# Editing a nanobody against a fungal ATP phosphoribosyltransferase

The starting design is a 122-residue nanobody set against ATP phosphoribosyltransferase from the Fusarium fujikuroi species complex. Structures and binding outcomes alike are computed from models of the complex, not measured.

Target: MASLRRFSLVFYVPPASASACKTAIFKAGAGRYPGPGGYTECAWQTSGIGQFRPGDAANPAIGKVGELEETPEVRVETLIVGEETVRKAVAALKEAHPYEECPYQVYRVEDF

Starting design: QVQLQESGGGLVQAGGSLRLSCAASGTTKTFFDMGWYRQAPGKEREFVATITFIGRTNYADSVKGRFTISRDNAKNTVYLQMNSLKPEDTAVYYCAVITIAFHTGRPPRVYWGQGTQVTVSS

Backbone model:
Amino acid sequence: MASLRRFSLVFYVPPASASACKTAIFKAGAGRYPGPGGYTECAWQTSGIGQFRPGDAANPAIGKVGELEETPEVRVETLIVGEETVRKAVAALKEAHPYEECPYQVYRVEDF
Amino acid sequence: QVQLQESGGGLVQAGGSLRLSCAASGTTKTFFDMGWYRQAPGKEREFVATITFIGRTNYADSVKGRFTISRDNAKNTVYLQMNSLKPEDTAVYYCAVITIAFHTGRPPRVYWGQGTQVTVSS
Repeated sequence: MASLRRFSLVFYVPPASASACKTAIFKAGAGRYPGPGGYTECAWQTSGIGQFRPGDAANPAIGKVGELEETPEVRVETLIVGEETVRKAVAALKEAHPYEECPYQVYRVEDF
Repeated sequence: QVQLQESGGGLVQAGGSLRLSCAASGTTKTFFDMGWYRQAPGKEREFVATITFIGRTNYADSVKGRFTISRDNAKNTVYLQMNSLKPEDTAVYYCAVITIAFHTGRPPRVYWGQGTQVTVSS
């Protein structure tokens, strides 16, 4: 039974799309703590600059390394209780996210 | 799944111009890079030009100053304006979409069109 595991969902998104993505995952149950009077729509976010340099592997038909790219983005982090809720939140995120390949990670939160 | 449809190829005399178009369908998303590649008979596919989702362009040395890539994000369409065409520009031209994947830990996916023939006569 996996119903009480805690996870941290982290994703990266263009600033104009951050609100829509948060709304979608909250509706799916992210950022909601169990029990009466628990907080909902809980998340942390930061605005920053994502960077990458397109490489040979990323552009195999080009065969040349690209220039350094920098783009404004928002990093969002939210806690999710329950594995089923994580699956629903990730599905909702993928649908709302502007990228074809959604940039997210899920981390299991340990109890110590 | 992203699907690509090229148009605008044809036969043209050396020194002439052509404008290629490629529309992306099968997605509502626009945040990906687009590009043009070409393949002459018996040769490997080679890079021609790319344009990022924010509009930054890159060109192969052999086409700089003669070709211009642009995109219309509202139509999800990329264009290649080819001027001062030479017989060595003769090839099948392929449209490509390159996904944004730098946070995923995986290489980007590349989606290809069917290609459009450009033939430059001397």

Numbering is sequential along each chain. The binder's CDR1 and CDR3 loops meet a target loop running from His97 to Cys102, and CDR3 also reaches the strand residues Tyr12, Phe52 and Glu73. In CDR2, binder Arg56 forms a salt bridge with target Glu67, while framework Tyr37 and Trp112 rest against target Ala61.

## Round 1

The edits are Ile54 to Phe and Ala101 to Lys, and in a word the prediction is worse. Binder Ile54 in CDR2 has no lasting contact, and Ala101 in CDR3 only grazes target Glu101. Lysine might seem to suit that acid, but the variant cannot be placed reliably, and the contacts do not explain why.

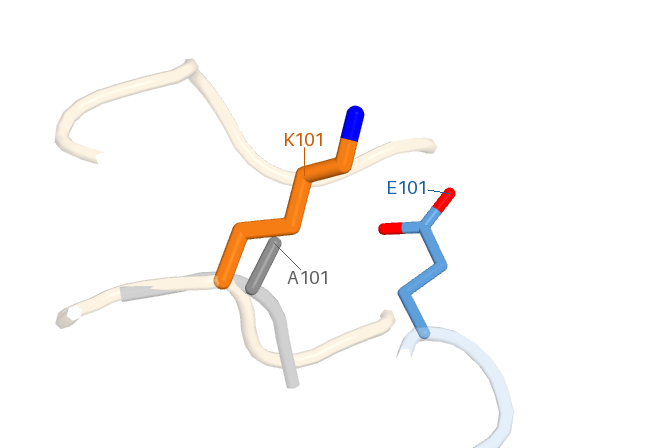
Ala101 to Lys beside target Glu101, with the old side chain gray, the new one orange and target residues blue. In every panel, a dashed line is a polar contact in that particular model; the description keeps to bonds found in a majority of the models.

## Round 2

Arg56 to Tyr and Phe102 to Asn bring a large predicted loss in complex formation. Tyrosine cannot keep the salt bridge to target Glu67, and asparagine replaces the CDR3 ring lying against target Phe52 with a small polar group. Either could contribute, and no dependable pose emerges.

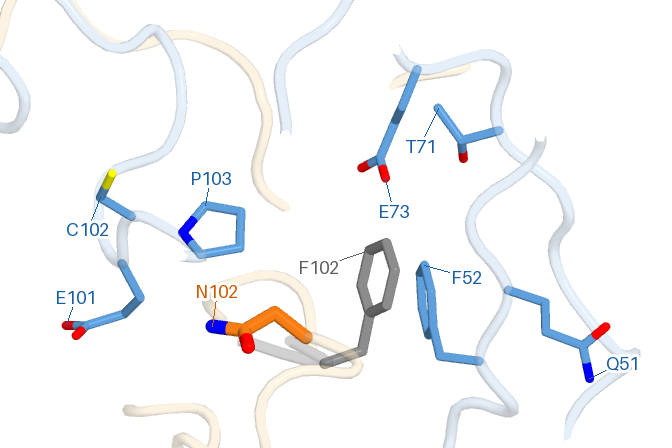
Phe102 to Asn, with target residues including Gln51, Phe52 and Glu73.

## Round 3

With Lys29 to Ser and Thr104 to Met, predicted affinity falls sharply. Binder Lys29 in CDR1 hydrogen-bonds to the backbone of target Lys94, Glu95 and His97 at a helix end, and lies along Pro98 to Glu100. Serine is probably too short to do this, though the edit at lightly engaged Thr104 may also matter. The variant's placement is uncertain.

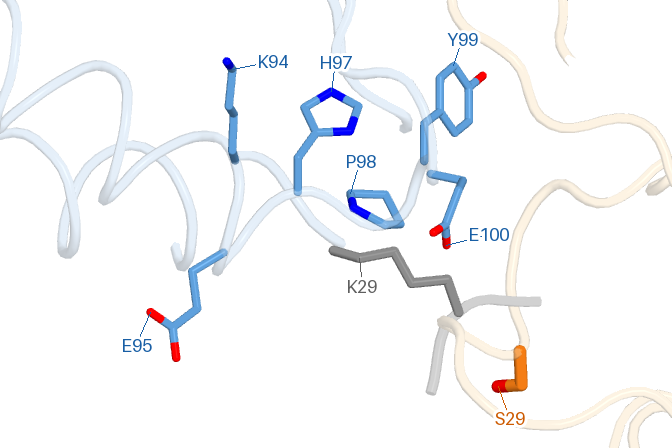
Lys29 to Ser, laid onto the earlier pose, with target Lys94, Glu95 and His97 to Glu100.

## Round 4

Given Arg109 to Glu, the binder is expected to bind worse. This CDR3 arginine lies against target Glu101 and forms a salt bridge with it. The variant has no reliable pose, plausibly because it sets one negative charge against another.

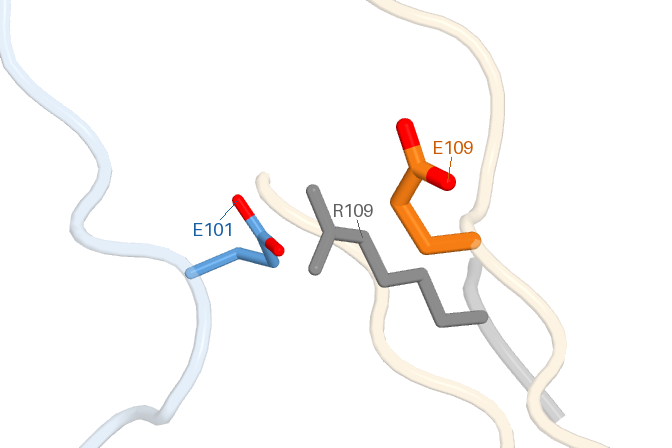
Arg109 to Glu beside target Glu101.

## Round 5

Against the best design so far, Arg56 to Lys, Pro107 to Ala and Pro108 to Ser leave predicted binding about the same. Lys56 only brushes target Glu67 and Glu69, without the salt bridge, and the replaced CDR3 prolines had little contact to lose. Binder Phe102 gains contact with target Glu73, and Val110 with Ala58, which may compensate. The starting design is kept.

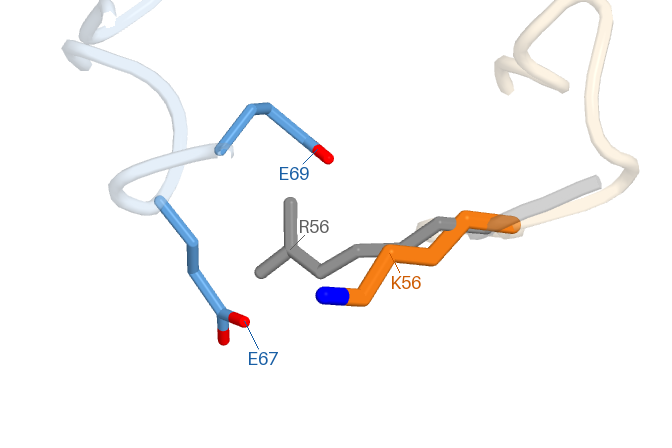
Arg56 to Lys near target Glu67 and Glu69.

## Round 6

A single edit is made, Lys29 to Arg, and the predicted outcome is a decline. The charge is preserved, yet the complex is no longer modelled with confidence. The backbone of target Lys94, Glu95 and His97 seems to suit lysine's compact ammonium tip better than a broad, flat guanidinium group.

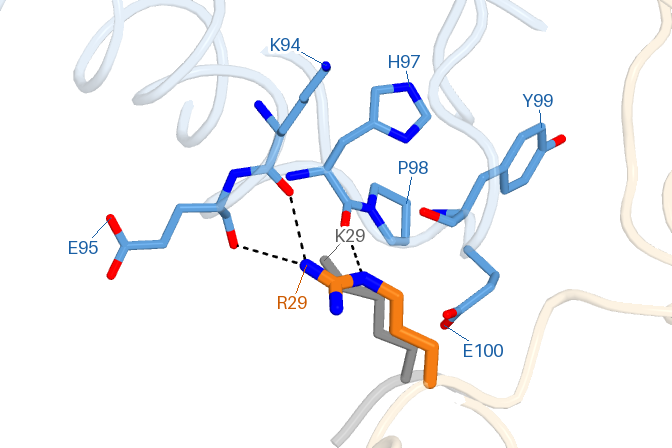
Lys29 to Arg, with target Lys94, Glu95 and His97 to Glu100.

## Round 7

For Thr27 to Asp and Thr104 to Lys, the prediction is far worse. Binder Thr27 in CDR1 hydrogen-bonds to target Glu100, which aspartate would probably repel. Lysine adds length where Thr104 just reaches target Glu101 to Pro103. With no trustworthy pose, neither edit can be singled out.

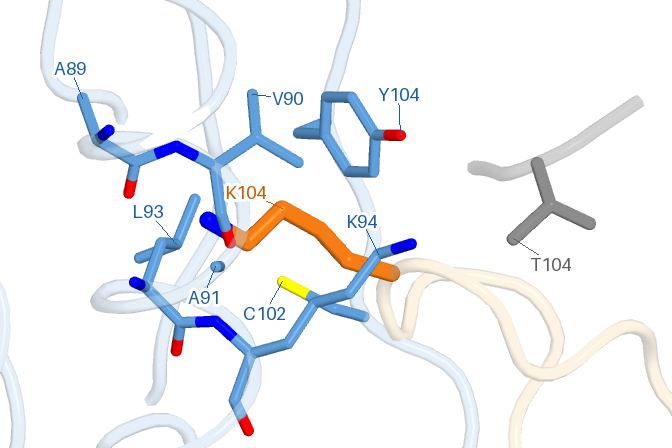
Thr104 to Lys, laid onto the earlier pose, with target residues including Leu93, Lys94, Cys102 and Tyr104.

## Round 8

Thr52 to Ser and His103 to Arg produce a modelled loss in binding. Binder Thr52 in CDR2 has only marginal contact with target Glu69. His103 in CDR3, however, nestles against target Tyr12, Glu73 and Pro103, hydrogen-bonding to Glu73 and, through the backbone, to Gln105. Arginine may fit that site poorly, although the variant's pose is too uncertain to tell.

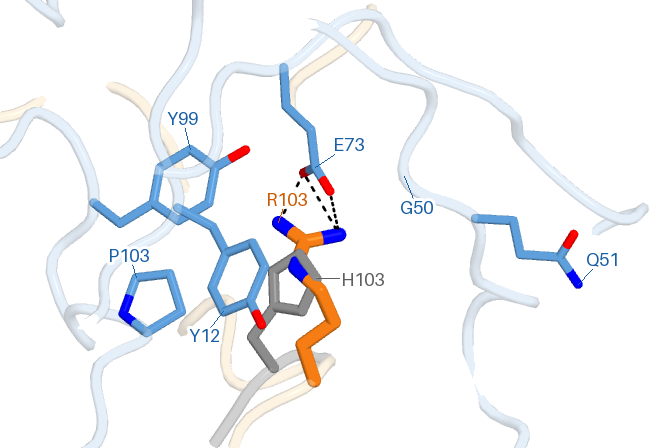
His103 to Arg, with target residues including Tyr12, Glu73 and Pro103.

## Round 9

Predicted affinity goes down for Ile100 to Tyr with Arg109 to Asn. Binder Ile100 in CDR3 leans on target Tyr99, where a bulkier ring may not fit, and asparagine offers less nonpolar surface than arginine to lay against target Glu101. Both reasons are tentative, since no convincing complex is found.

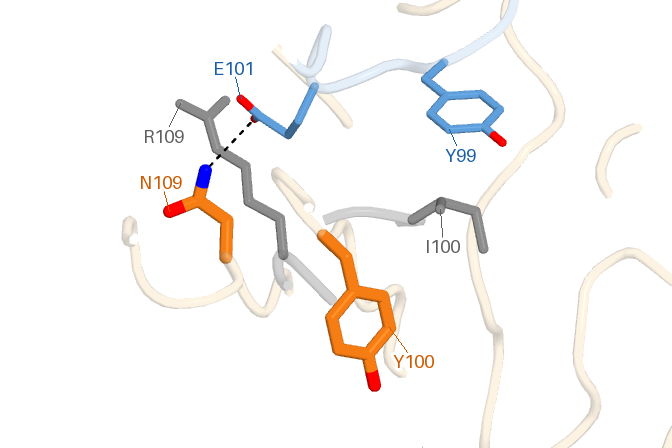
Ile100 to Tyr and Arg109 to Asn, with target Tyr99 and Glu101.

## Round 10

If the binder carries His103 to Leu and Pro108 to Trp, it is expected to bind much worse. Leucine cannot make the side-chain hydrogen bond to target Glu73, and tryptophan adds considerable bulk where proline skims target Ala58. The pose is unresolved, and either edit could be responsible.

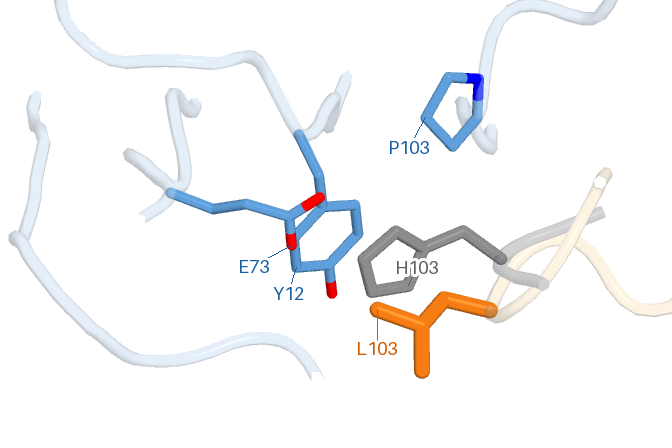
His103 to Leu, with target Tyr12, Glu73 and Pro103.

## Round 11

Compared with the best design so far, Thr28 to Lys and Thr52 to Lys are predicted to give a far better binder. Lys52 turns a glancing contact with target Glu69 into a salt bridge, while position 28 in CDR1 has no steady partner before or after. Binder Tyr37 gains a hydrogen bond to the target Ala61 backbone, Phe102 gains contact with Gln51, and Arg56 loses its bridge to Glu67.

The new charge pair is the likeliest explanation, though the edits are not tested separately. Both are carried forward.

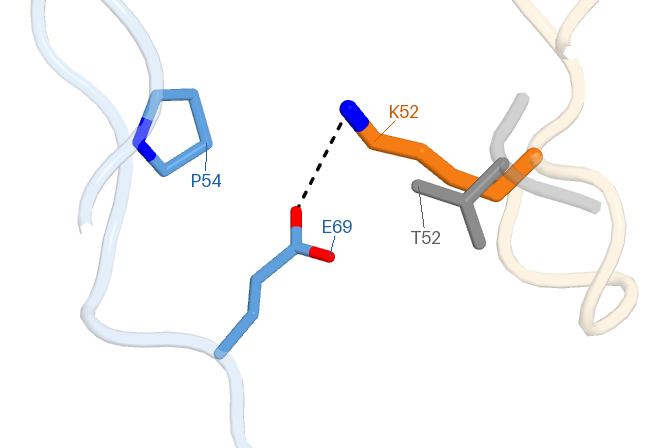
Thr52 to Lys, with target Pro54 and Glu69.

## Round 12

The edits are Phe31 to Thr, Thr99 to Asn and Arg109 to Tyr, and the computed outcome is a steep decline. Binder Phe31 in CDR1 covers target Pro14, Pro98 and Tyr99. Thr99 in CDR3 sits against target Glu100 and hydrogen-bonds to Glu101, which Arg109 also engages. Altering so much around one target loop may be what leaves the variant without a credible pose.

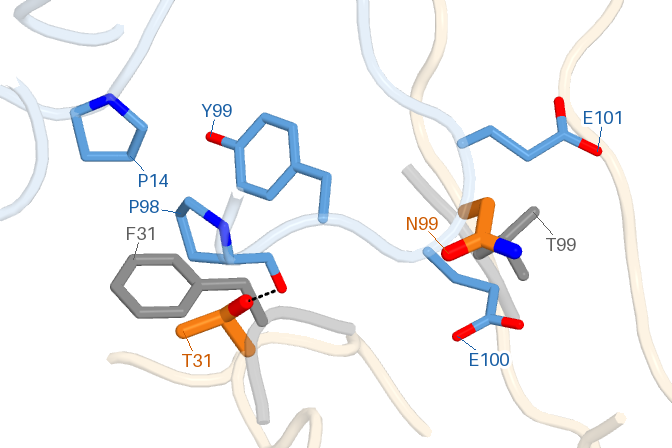
Phe31 to Thr and Thr99 to Asn, with target Pro14 and Pro98 to Glu101.

## Round 13

Lys29 to Trp with Ile100 to Met is predicted to be far worse. The binder shifts: Trp29 keeps none of lysine's contacts, Met100 meets target Phe52 instead of Tyr99, and Thr27 loses its hydrogen bond to target Glu100. New contacts, including binder Lys28 with the target His97 backbone, apparently do not compensate. This is consistent with Lys29 anchoring CDR1.

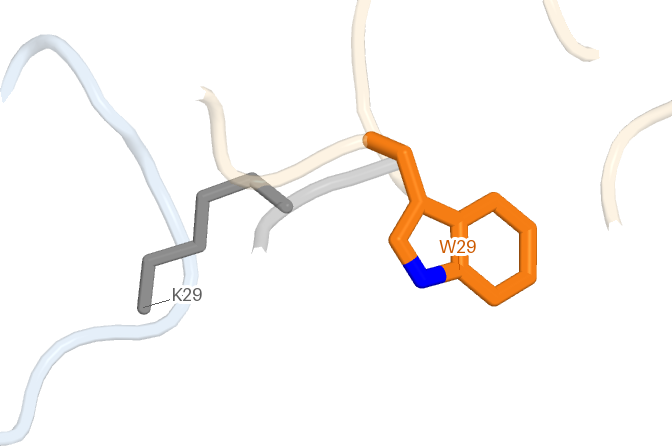
Lys29 to Trp, with the old binder laid onto the new pose and no target residue close enough to draw.

## Round 14

The predicted consequence of Arg109 to Leu is a gain in binding. Leucine gives up the salt bridge but stays against target Glu101, suggesting that a snug aliphatic contact serves better here than the charge pair. Binder Pro108 and Val110 settle against target Ala57, and Tyr37 trades its contacts with Ala61 for Ala58. The edit is carried forward.

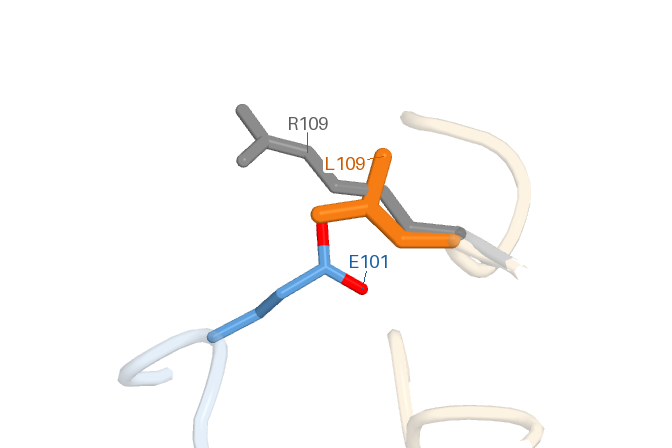
Arg109 to Leu beside target Glu101.

## Round 15

With Phe31 to Ala, Met34 to Trp and Phe102 to Ile, predicted affinity goes up. Ala31 keeps contact with target Pro98 and Tyr99 but not Pro14. Ile102 covers target Gly50 to Phe52 as phenylalanine did, so neither position seems to need a ring. Position 34 in CDR1 has no steady target contact with either side chain.

Binder Phe32 now meets target Glu100 and Tyr37 meets Pro60, while a few other contacts lapse and Asp33 comes close to the like-charged target Glu69. The source of the gain is unclear, and all three edits are kept.

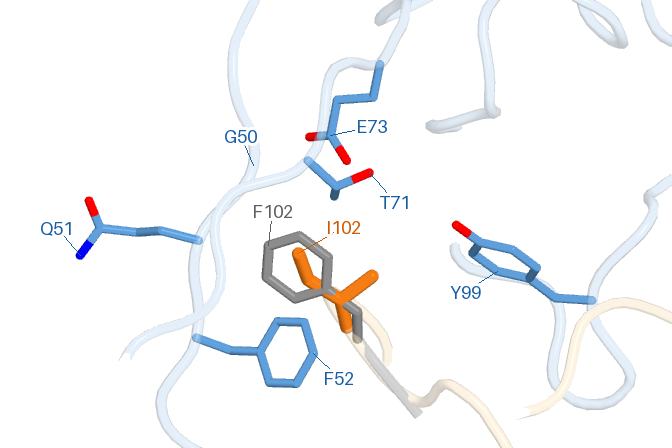
Phe102 to Ile, with target residues including Gly50, Gln51 and Phe52.

## Round 16

Given Ala101 to Phe and Thr104 to Ile, the binder is expected to bind much worse. Phe101 finds no lasting partner, while Ile104 touches target Glu101 and Pro103 just as threonine does. Binder Thr99 loses its hydrogen bond to target Glu101, and Asp33 and Lys52 lose close contacts with Glu69. The added bulk may unsettle CDR3, and the edits are dropped.

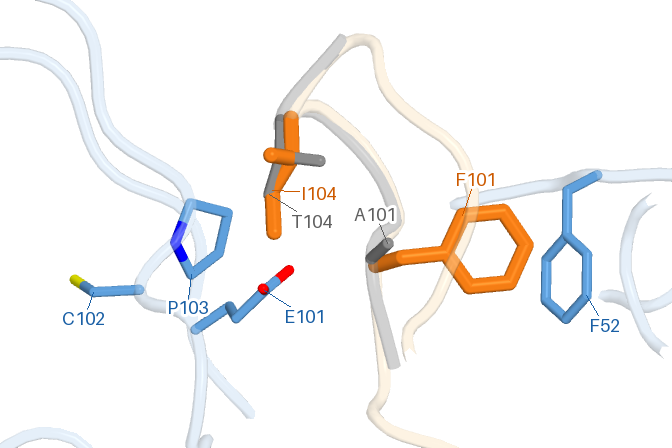
Thr104 to Ile and Ala101 to Phe, with target Phe52 and Glu101 to Pro103.

## The resulting design

The best design overall comes from round 15 and is predicted to bind far better than the start, with a confidently modelled interface. It carries Thr28 to Lys, Phe31 to Ala, Met34 to Trp, Thr52 to Lys, Phe102 to Ile and Arg109 to Leu. In this complex, binder Lys28 also forms a salt bridge with target Glu95.

Final design: QVQLQESGGGLVQAGGSLRLSCAASGTKKTAFDWGWYRQAPGKEREFVATIKFIGRTNYADSVKGRFTISRDNAKNTVYLQMNSLKPEDTAVYYCAVITIAIHTGRPPLVYWGQGTQVTVSS

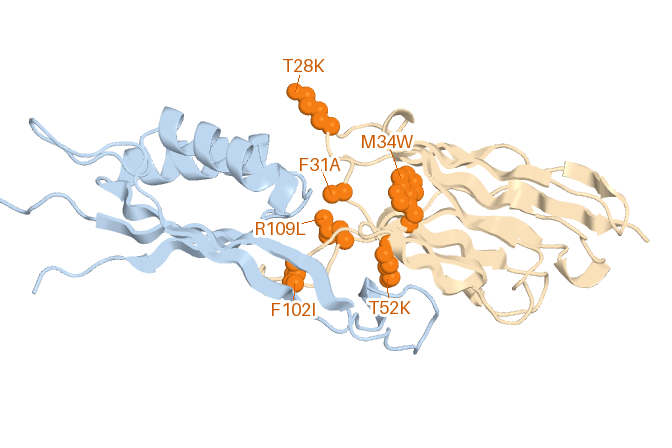
The whole final complex, with the target pale blue, the binder pale orange and side chains that differ from the start as orange spheres.

## What this target wants from a binder

The predictions favor lysine at binder position 29, reaching the target backbone at Lys94, Glu95 and His97, and lysines at 52 and 28 facing target Glu69 and Glu95. They favor aliphatic side chains at binder 100, 102 and 109, against target Tyr99, Phe52 and Glu101 respectively, and they tolerate alanine at 31. Binder Thr27, Thr99 and His103 supply hydrogen bonds to target Glu100, Glu101 and Glu73 and appear worth keeping, though none is edited alone.

The clearest things to avoid are an acid at binder 109 and replacement of Lys29, even by arginine. Larger side chains at binder 101 and 104 also accompany predicted losses, always alongside other edits. Charge pairing is favored selectively on this acidic surface: it accompanies a large predicted gain at target Glu69, whereas at target Glu101 the models prefer leucine to arginine.